The target is a DUF306 domain-containing protein from Terrabacter.

Target sequence: MVDEVLAGTTWVVEQVGGVVTTDPRPQLSFDAEGRVTGSTGVNRVMGRYEAADGMLAVLDAATTRMAGPPEAMEQEQRLLAVLSEPQPLVVDGDHLRLGDAETVALLARPAGT

Starting binder, a nanobody numbered sequentially rather than by an antibody scheme: QVQLQESGGGLVQAGGSLRLSCAASGNTLSLDDVGWYRQAPGKEREFVAAIDAGGETDYADSVKGRFTISRDNAKNTVYLQMNSLKPEDTAVYYCASFNNGYWGQGTQVTVSS

Structure prediction before any mutation:
């Protein structure tokens, strides 16, 4: 299932797991065929996505397993933890939010802004 | 569009060798970071090996010293050389291309005792 609001978009993750990201920042791209691809900042990530009824789910996720600095590995772990569960999804003009409005799991901005 | 095609699977006796290939179709895209994964019946898909675009590699502990991942950029192909095969290596082997989120169809490797 493909959600038109995400298809063809690419996002730079600015906050994940309640922590502001640092460079290299994670990125996520969503295509029209239900694929998500991107970077954790250290590793590549890919999977399938379903976006329906205000929820985003990432399925069959796979990553590369290169090692990075501890801070970057912690950032990667936070991102993967968020993606491991279905999340409420809002796209609000210039931002993508995952999680509840009170407990934001991830905030991202469009790439190239 | 890019499709991945695995080849080189088959039936082999324990201690034998096989070489798997993962080739991308669609000449406008090069393989970037590529991983090999495997799935045995009744088990989850598991990581086997990965190679990044610069040639850096990583391996699951269970295959280190027996399997070698390599790439031939001129042929847009990634290989998995599997030596000293064990019955525990029996699985469907899949390649994955991280820049576009594609999985191959899989190739069966069966190692008989």
């Amino acid at each position: 299932m493909v959600d038109e609001v995400l298809a063809g978009t690419t996002w730079v993750v600015e906050q994940v797991g309640g922590v502001v990201t640092t460079d290299p920042r994670p990125q996520l791209s969503f295509d029209a065929e239900g694929r998500v691809t991107g970077s954790t900042g250290v590793n590549r990530v890919m999977g399938r996505y379903e976006a329906a009824d205000g929820m985003l789910a990432v399925l069959d996720a796979a990553t590369t397993r290169m090692a990075g600095p501890p801070e970057a590995m912690e950032q990667e772990q936070r991102l993967l933890a968020v993606l491991s569960e279905p999340q409420p999804l809002v796209v609000d003009g210039d931002h993508l939010r995952l999680g509840d409005a009170e407990t934001v799991a991830l905030l991202a901005r469009p790439a190239g802004t | 569009q890019v499709q991945l095609q695995e080849s080189g699977g088959g039936l082999v006796q324990a201690g034998g060798s096989l070489r798997l290939s993962c080739a991308a179709s669609g000449n406008t895209l090069s393989l970037d970071d590529v991983g090999w994964y495997r799935q045995a019946p009744g088990k989850e898909r598991e990581f086997v090996a990965a190679i990044d675009a610069g040639g850096e590699t990583d391996y699951a502990d269970s295959v280190k010293g027996r399997f070698t991942i390599s790439r031939d950029n001129a042929k847009n192909t990634v290989y998995l050389q599997m030596n000293s095969l064990k019955p525990e290596d029996t699985a469907v082997y899949y390649c994955a291309s991280f820049n576009n989120g594609y999985w191959g169809q899989g190739t069966q490797v069966t190692v008989s005792s």

All structures and effects on binding described here are computed, not measured.

Trial 1 combines Glu56Ala in the binder's CDR2 loop with Gly101Trp in CDR3. Glu56 grazes target Met66, and Gly101 lies just within reach of target Arg35, Thr37 and Met46. Predicted affinity after these edits is greatly reduced, and the starting design remains the running best. The variant has no reliable placement on the target. An indole may be too large for the space beside the glycine, although the loss of the glutamate could also contribute.

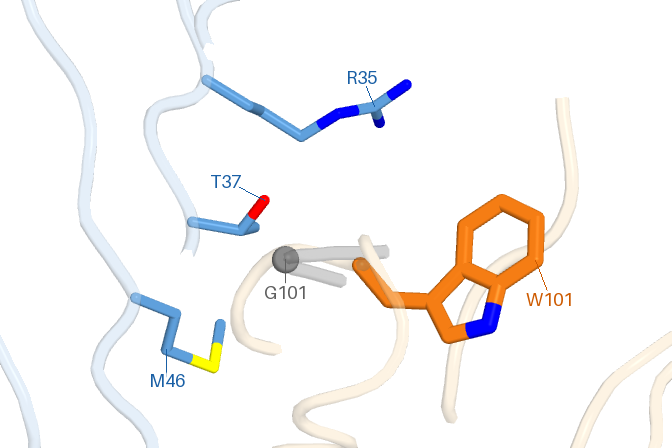
Gly101Trp beside target Arg35, Thr37 and Met46, with the old side chain in gray, the new one in orange and target residues in blue. Throughout, dashed lines are the polar contacts of just the one model drawn; some don't hold up in repeat predictions, and the text doesn't count them.

Trial 2 introduces Asp52Trp and Asn100Gln. Asp52 rests against target Met66, while Asn100 lightly contacts target Arg35 and Thr37. Our model estimates that the pair diminishes binding, so it is dropped. No dependable complex emerges to show why, but a bulky ring in place of the short aspartate could crowd the target loop around Met66.

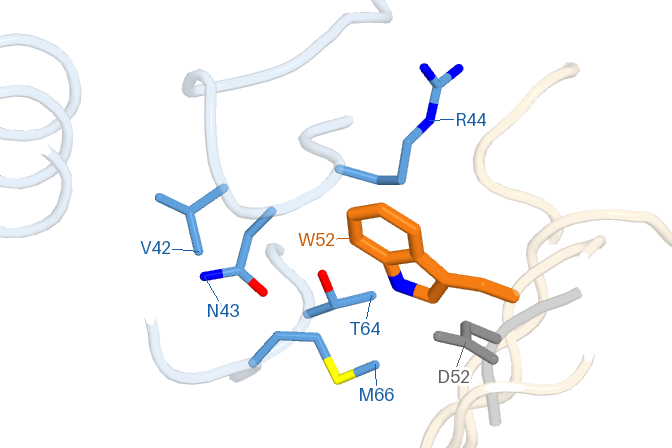
Asp52Trp with target Val42, Asn43, Arg44, Thr64 and Met66.

Trial 3 makes Glu56Asp and Asn99Ser. Glu56 sits at the edge of target Met66, and Asn99 skims target Thr37 and Arg44. Introduced into this binder, the edits are a roughly neutral change for predicted binding and are not kept. Asp56 retains the faint contact, Ser99 grazes only target Arg44, and binder Asp58 now leans on target Met66. Both edited positions appear peripheral enough to accept a shorter polar side chain.

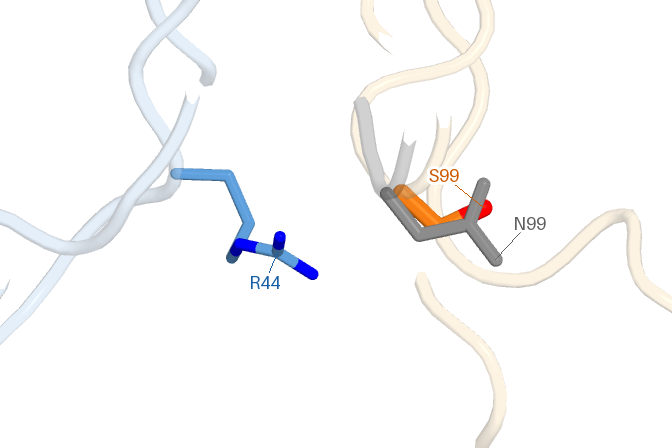
Asn99Ser with target Arg44.

Trial 4 pairs Asp58Ser with Asn99Gln. Asp58 lies against target Arg65, and Asn99 has marginal contact with target Thr37 and Arg44. For the binder carrying both edits, the modelled association is favored over the running best, and this variant takes its place. Ser58 hydrogen-bonds to the backbone of target Thr64 and packs against Met66, while Gln99 behaves much like the asparagine. The small hydroxyl side chain probably suits a close approach to the target backbone better than a carboxylate, though this trial does not separate the edits.

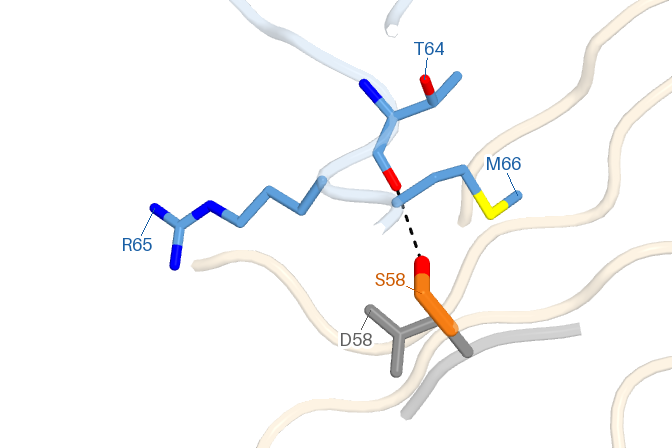
Asp58Ser with target Thr64, Arg65 and Met66.

Trial 5 tests Ala50Trp and Asn100Tyr. The methyl group of Ala50 sits against target Thr64, and Asn100 brushes target Arg35 and Thr37. Computed affinity falls sharply, and neither edit is retained. The model cannot place this variant with confidence. Since alanine already reaches the target, position 50 plausibly has no room for tryptophan, but the tyrosine may share the blame.

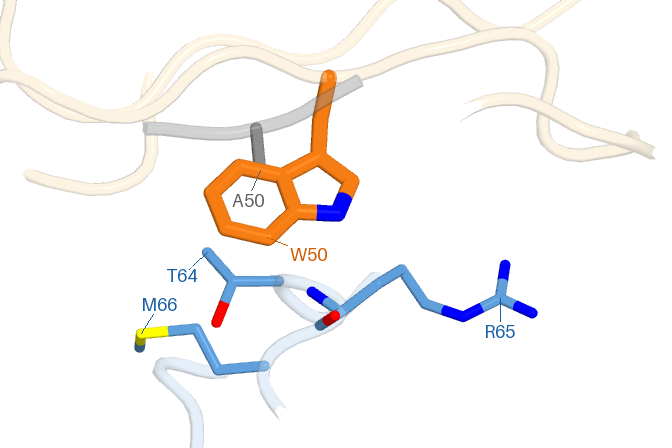
Ala50Trp with target Thr64, Arg65 and Met66.

Trial 6 exchanges acid and amide through Asp52Asn and Asn100Asp. Asp52 contacts target Met66, and Asn100 is at the fringe of target Arg35 and Thr37. Our model estimates that the edits boost binding, and they join Ser58 and Gln99 in the running best. Both new residues keep the contacts of the old ones, so contacts do not explain the gain. A neutral amide may be easier to hold against a methionine, or Asp100 may be drawn to the positive charge of target Arg35.

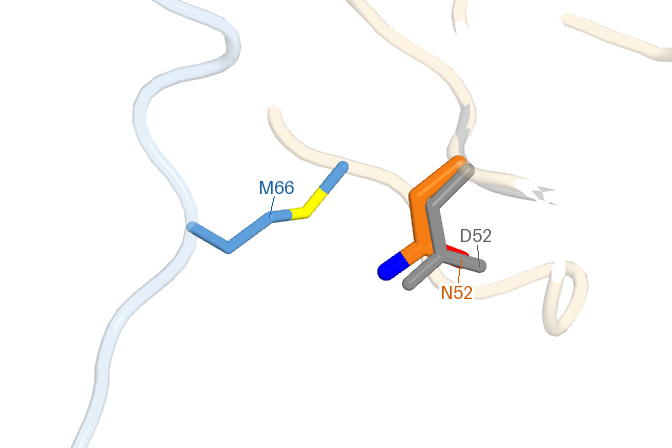
Asp52Asn with target Met66.

Trial 7 applies Asp32Asn in CDR1 and Ala53Pro in CDR2. Neither old residue holds a steady target contact in the running best, although Asp32 forms a salt bridge with target Arg44 in the starting design. The pair is predicted to be about neutral for binding and is not adopted. The new residues also stay clear of the target, which probably explains the tolerance. Elsewhere, binder Asp33 gains contact with target Thr64 and binder Gln99 settles against target Arg44, without evident benefit.

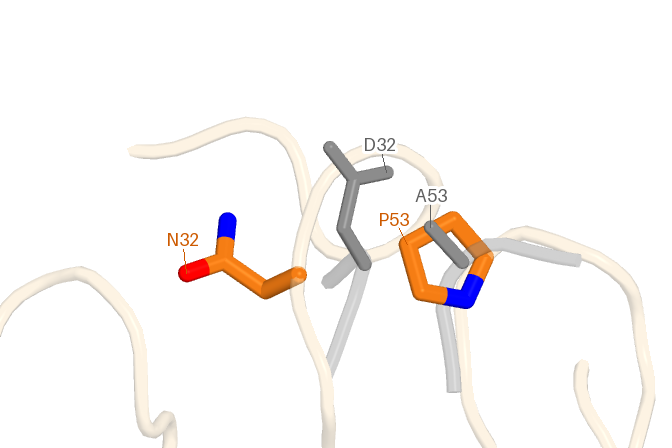
Asp32Asn and Ala53Pro, with no target residue close enough to be drawn.

Trial 8 combines Ile51Ser and Tyr102Phe. Ile51 only grazes target Met66, whereas Tyr102 lies against target Arg35. For this binder, the predicted association is strongly disfavored relative to the running best, which stands. No trustworthy binding geometry is found. Isoleucine at this position usually points into a nanobody's core, so serine may loosen the support for CDR2; the missing tyrosine hydroxyl may matter as well.

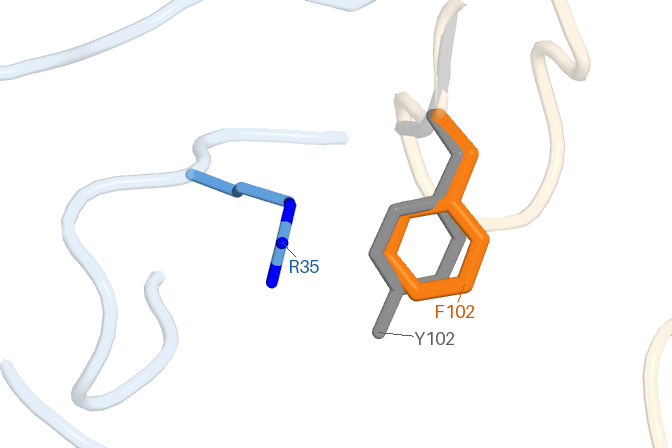
Tyr102Phe with target Arg35, the variant superimposed on the earlier design's pose.

Trial 9 introduces Thr57Asp and Gly101Val. Thr57 makes slight contact with target Met66, as Gly101 does with target Arg35, Thr37 and Met46. Expected affinity after the edits is much lower, and they are discarded. Asp57 still grazes the methionine, Val101 presses against the residues the glycine only approached, and binder Asp33 gains a salt bridge with target Arg44. However, binder Tyr102 loses its packing against target Arg35. A side chain at position 101 may displace a more useful contact, which would also fit trial 1, though the new charge at position 57 cannot be excluded as a cause.

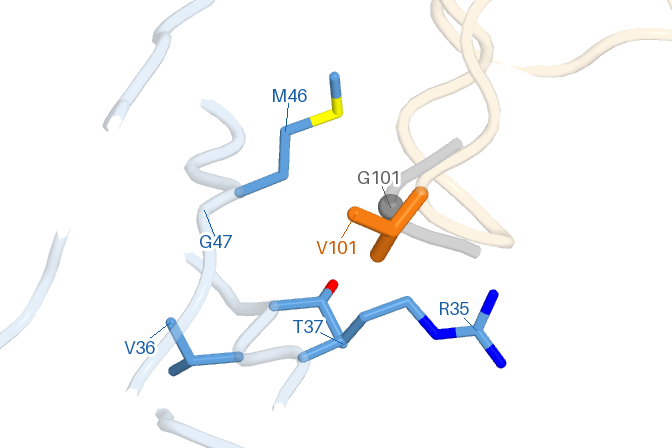
Gly101Val with target Arg35, Val36, Thr37, Met46 and Gly47.

Trial 10 makes Ile51Leu and Phe98Ala. Ile51 is marginal to target Met66, while Phe98 nestles between the target's Arg44, Val45 and Met46 on a strand and Ala62, Thr63 and Thr64 on a loop. Our model estimates that the edits greatly diminish binding, and the running best is unchanged. The variant lacks a well-defined bound position. The likeliest reason is that a methyl group cannot fill the space of the phenyl ring, although the leucine is not tested alone.

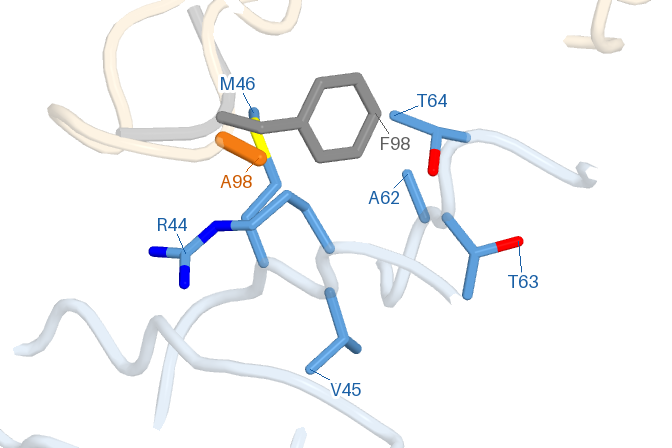
Phe98Ala with target Arg44 to Met46 and Ala62 to Thr64, the variant superimposed on the earlier design's pose.

Trial 11 pairs Asp33Ser with Tyr102Pro. Asp33 rests on target Arg44, and Tyr102 on target Arg35. Introduced together, the edits are a major setback for predicted binding and are rejected. The complex is too uncertain to assign new contacts. Each edit removes a natural partner for arginine, an acid in one case and an aromatic ring in the other, and proline may also distort the end of CDR3.

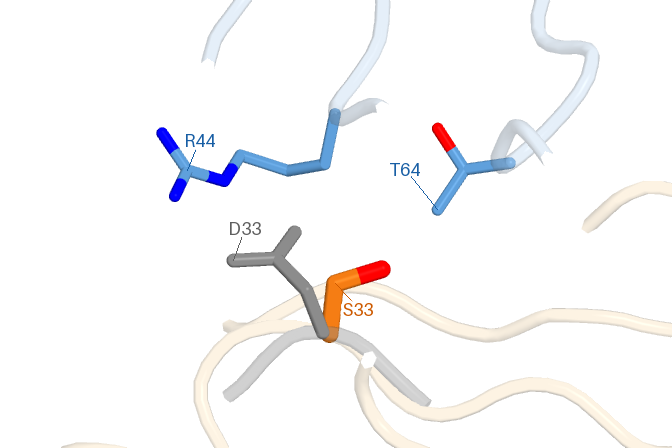
Asp33Ser with target Arg44 and Thr64, the variant superimposed on the earlier design's pose.

Trial 12 tests Asp32Asn with the reversion Asp100Asn. Asp32 has no persistent target contact, and Asp100 skims target Arg35 and Thr37. The computed association is on par with the running best, so both aspartates stay. The asparagines leave the contacts at these positions as they were. A negative charge at position 100 thus seems dispensable, which points indirectly to Asn52 as the source of the gain in trial 6.

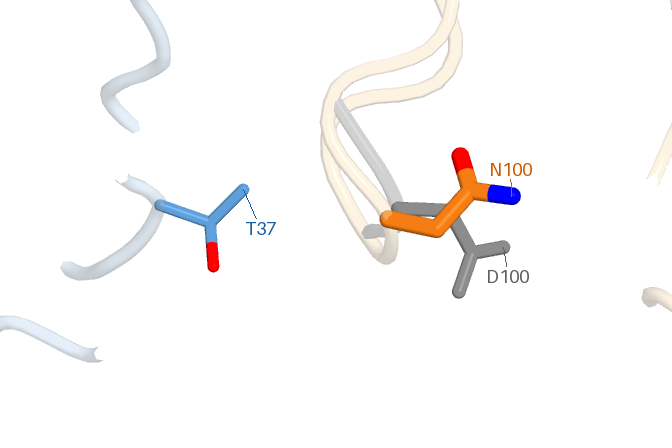
Asp100Asn with target Thr37.

Trial 13 changes CDR3 through Phe98Thr and Tyr102Ser. Phe98 spans the target's Arg44 to Met46 strand and Ala62 to Thr64 loop, and Tyr102 meets target Arg35. Predicted affinity is greatly reduced, and the edits are set aside. No convincing docked arrangement remains. Small hydroxyl side chains presumably cannot replace the broad surfaces of the rings, though the share of each edit is unknown.

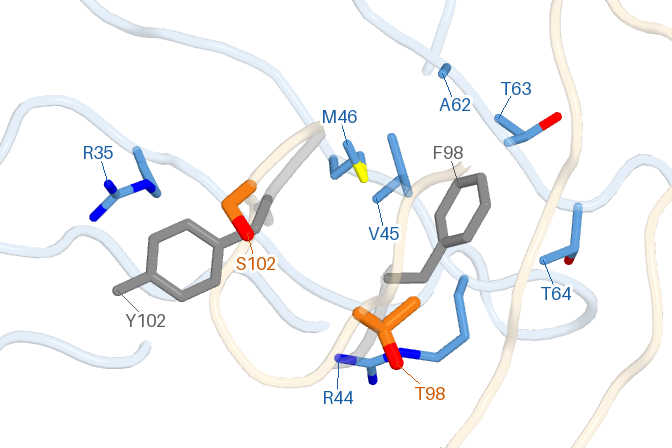
Phe98Thr and Tyr102Ser with target Arg35, Arg44 to Met46 and Ala62 to Thr64, the variant superimposed on the earlier design's pose.

Trial 14 combines Gly54Asp with the reversion Gln99Asn. Gly54 makes no lasting target contact, and Gln99 lightly touches target Thr37 and Arg44. Our model estimates that binding is essentially unchanged, and the pair is not carried forward. Asp54 stays off the target, and Asn99 grazes only target Arg44. The apparent indifference at position 99 supports Ser58 as the useful edit in trial 4, provided Asp54 is not masking an effect.

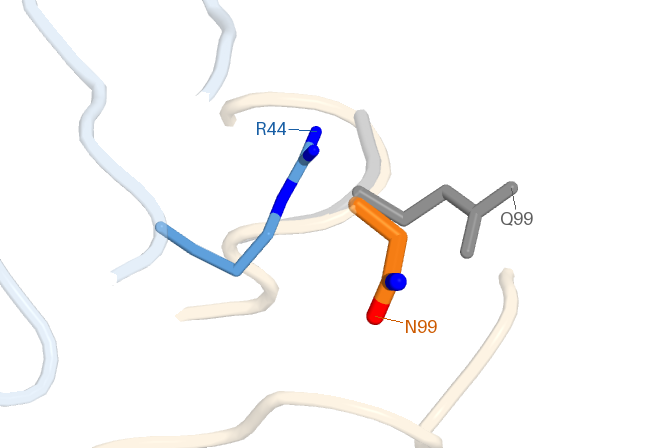
Gln99Asn with target Arg44.

Trial 15 introduces Asn52Leu and Phe98Ser. Asn52 lies against target Met66, and Phe98 sits between the target strand around Val45 and the loop around Thr63. In this binder the edits are a large setback for modelled binding, and both are dropped. The binder's position becomes uncertain. Serine probably leaves the ring's site unfilled, as alanine and threonine would, and this obscures whether leucine is acceptable at position 52.

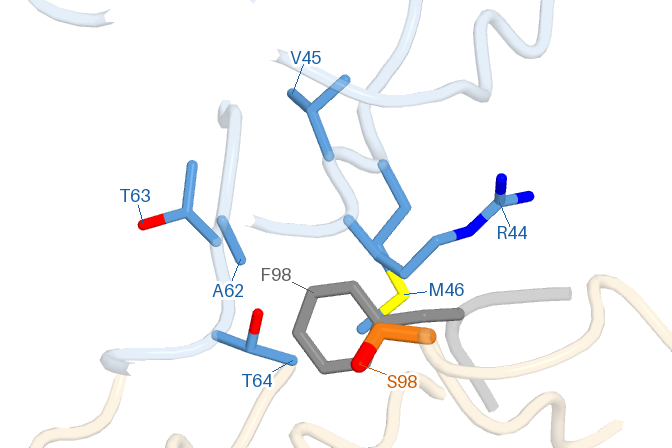
Phe98Ser with target Arg44 to Met46 and Ala62 to Thr64.

Trial 16 makes Asp33Gly and Thr57Trp. Asp33 contacts target Arg44, while Thr57 just reaches target Met66. For the binder carrying them, the predicted association is strongly disfavored relative to the running best, which is retained. Gly33 has no steady hold on the target, and Trp57, despite its size, still only grazes the methionine. Losing the acid beside target Arg44 is a plausible cause, with the tryptophan adding no packing in return and perhaps a cost of its own.

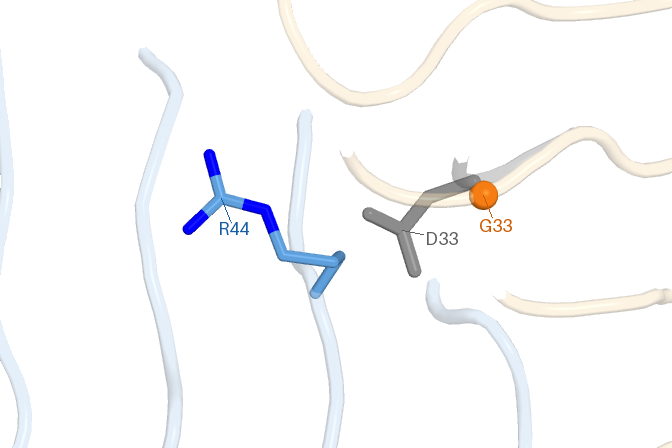
Asp33Gly with target Arg44.

Trial 17 pairs Asp33Ala with Phe98Val. Both old residues contact target Arg44, and Phe98 also covers target Val45, Met46 and Ala62 to Thr64. Computed affinity drops steeply, and neither edit is kept. The model offers no reliable complex. Valine preserves hydrophobicity but not the reach of the ring, and alanine removes the acid, so either edit or both could account for the loss.

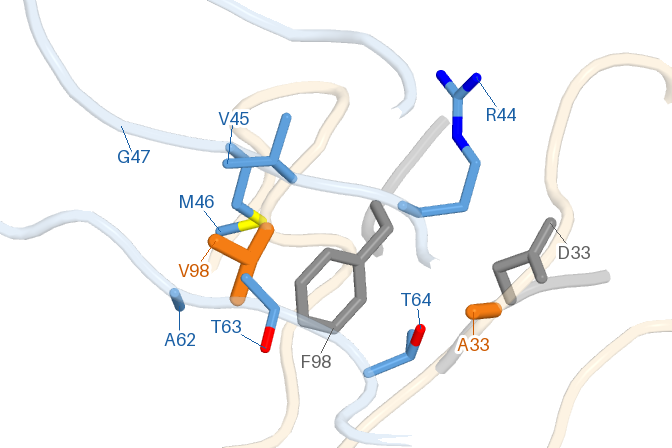
Phe98Val and Asp33Ala with target Arg44 to Gly47 and Ala62 to Thr64, the variant superimposed on the earlier design's pose.

Trial 18 tests Thr57Ile and Ser97Gly. Thr57 brushes target Met66, and Ser97 brushes target Met46. Our model estimates that the edits leave binding about the same, so the running best stands. Ile57 and Gly97 keep the same faint contacts. Neither hydroxyl appears essential, and isoleucine may be tolerated because it shares threonine's branched shape.

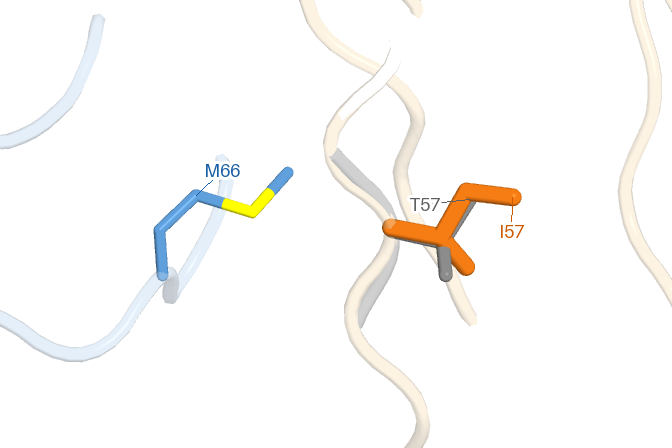
Thr57Ile with target Met66.

The best design overall is the one from trial 6. It carries Asp52Asn, Asp58Ser, Asn99Gln and Asn100Asp, has a confidently modelled interface, and is predicted to bind far better than the starting nanobody.

Final sequence: QVQLQESGGGLVQAGGSLRLSCAASGNTLSLDDVGWYRQAPGKEREFVAAINAGGETSYADSVKGRFTISRDNAKNTVYLQMNSLKPEDTAVYYCASFQDGYWGQGTQVTVSS

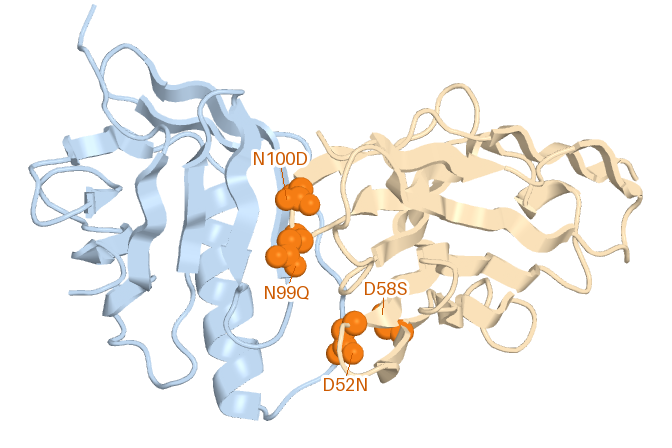
The whole final complex, with the target in pale blue, the binder in pale orange and the side chains that differ from the start as orange spheres.

The predictions favor a binder that covers both the target strand from Arg44 to Met46 and the target loop from Ala62 to Met66, with a large aromatic side chain, Phe98, bridging them. They also favor an acid at binder position 33 beside target Arg44 and a tyrosine at 102 against target Arg35. Every variant that replaces one of these residues fares much worse, although each carries a second edit. Along the target loop, the preferred side chains are compact: alanine at 50 against Thr64, a neutral asparagine at 52 against Met66, and serine at 58 bonding to the Thr64 backbone. Binder Tyr37, Phe47, Ala96 and Trp103 complete the modelled interface, but no trial varies them.

Binder positions 32, 53, 54, 97 and 99 appear tolerant of the substitutions tried, as do 56 with either acid, 57 with isoleucine and 100 with asparagine or aspartate. With the same caution about paired edits, the predictions argue against shrinking Phe98, replacing Ile51, placing tryptophan at 50 or 52, or putting a bulky residue in place of Gly101, even when it adds contact with the target.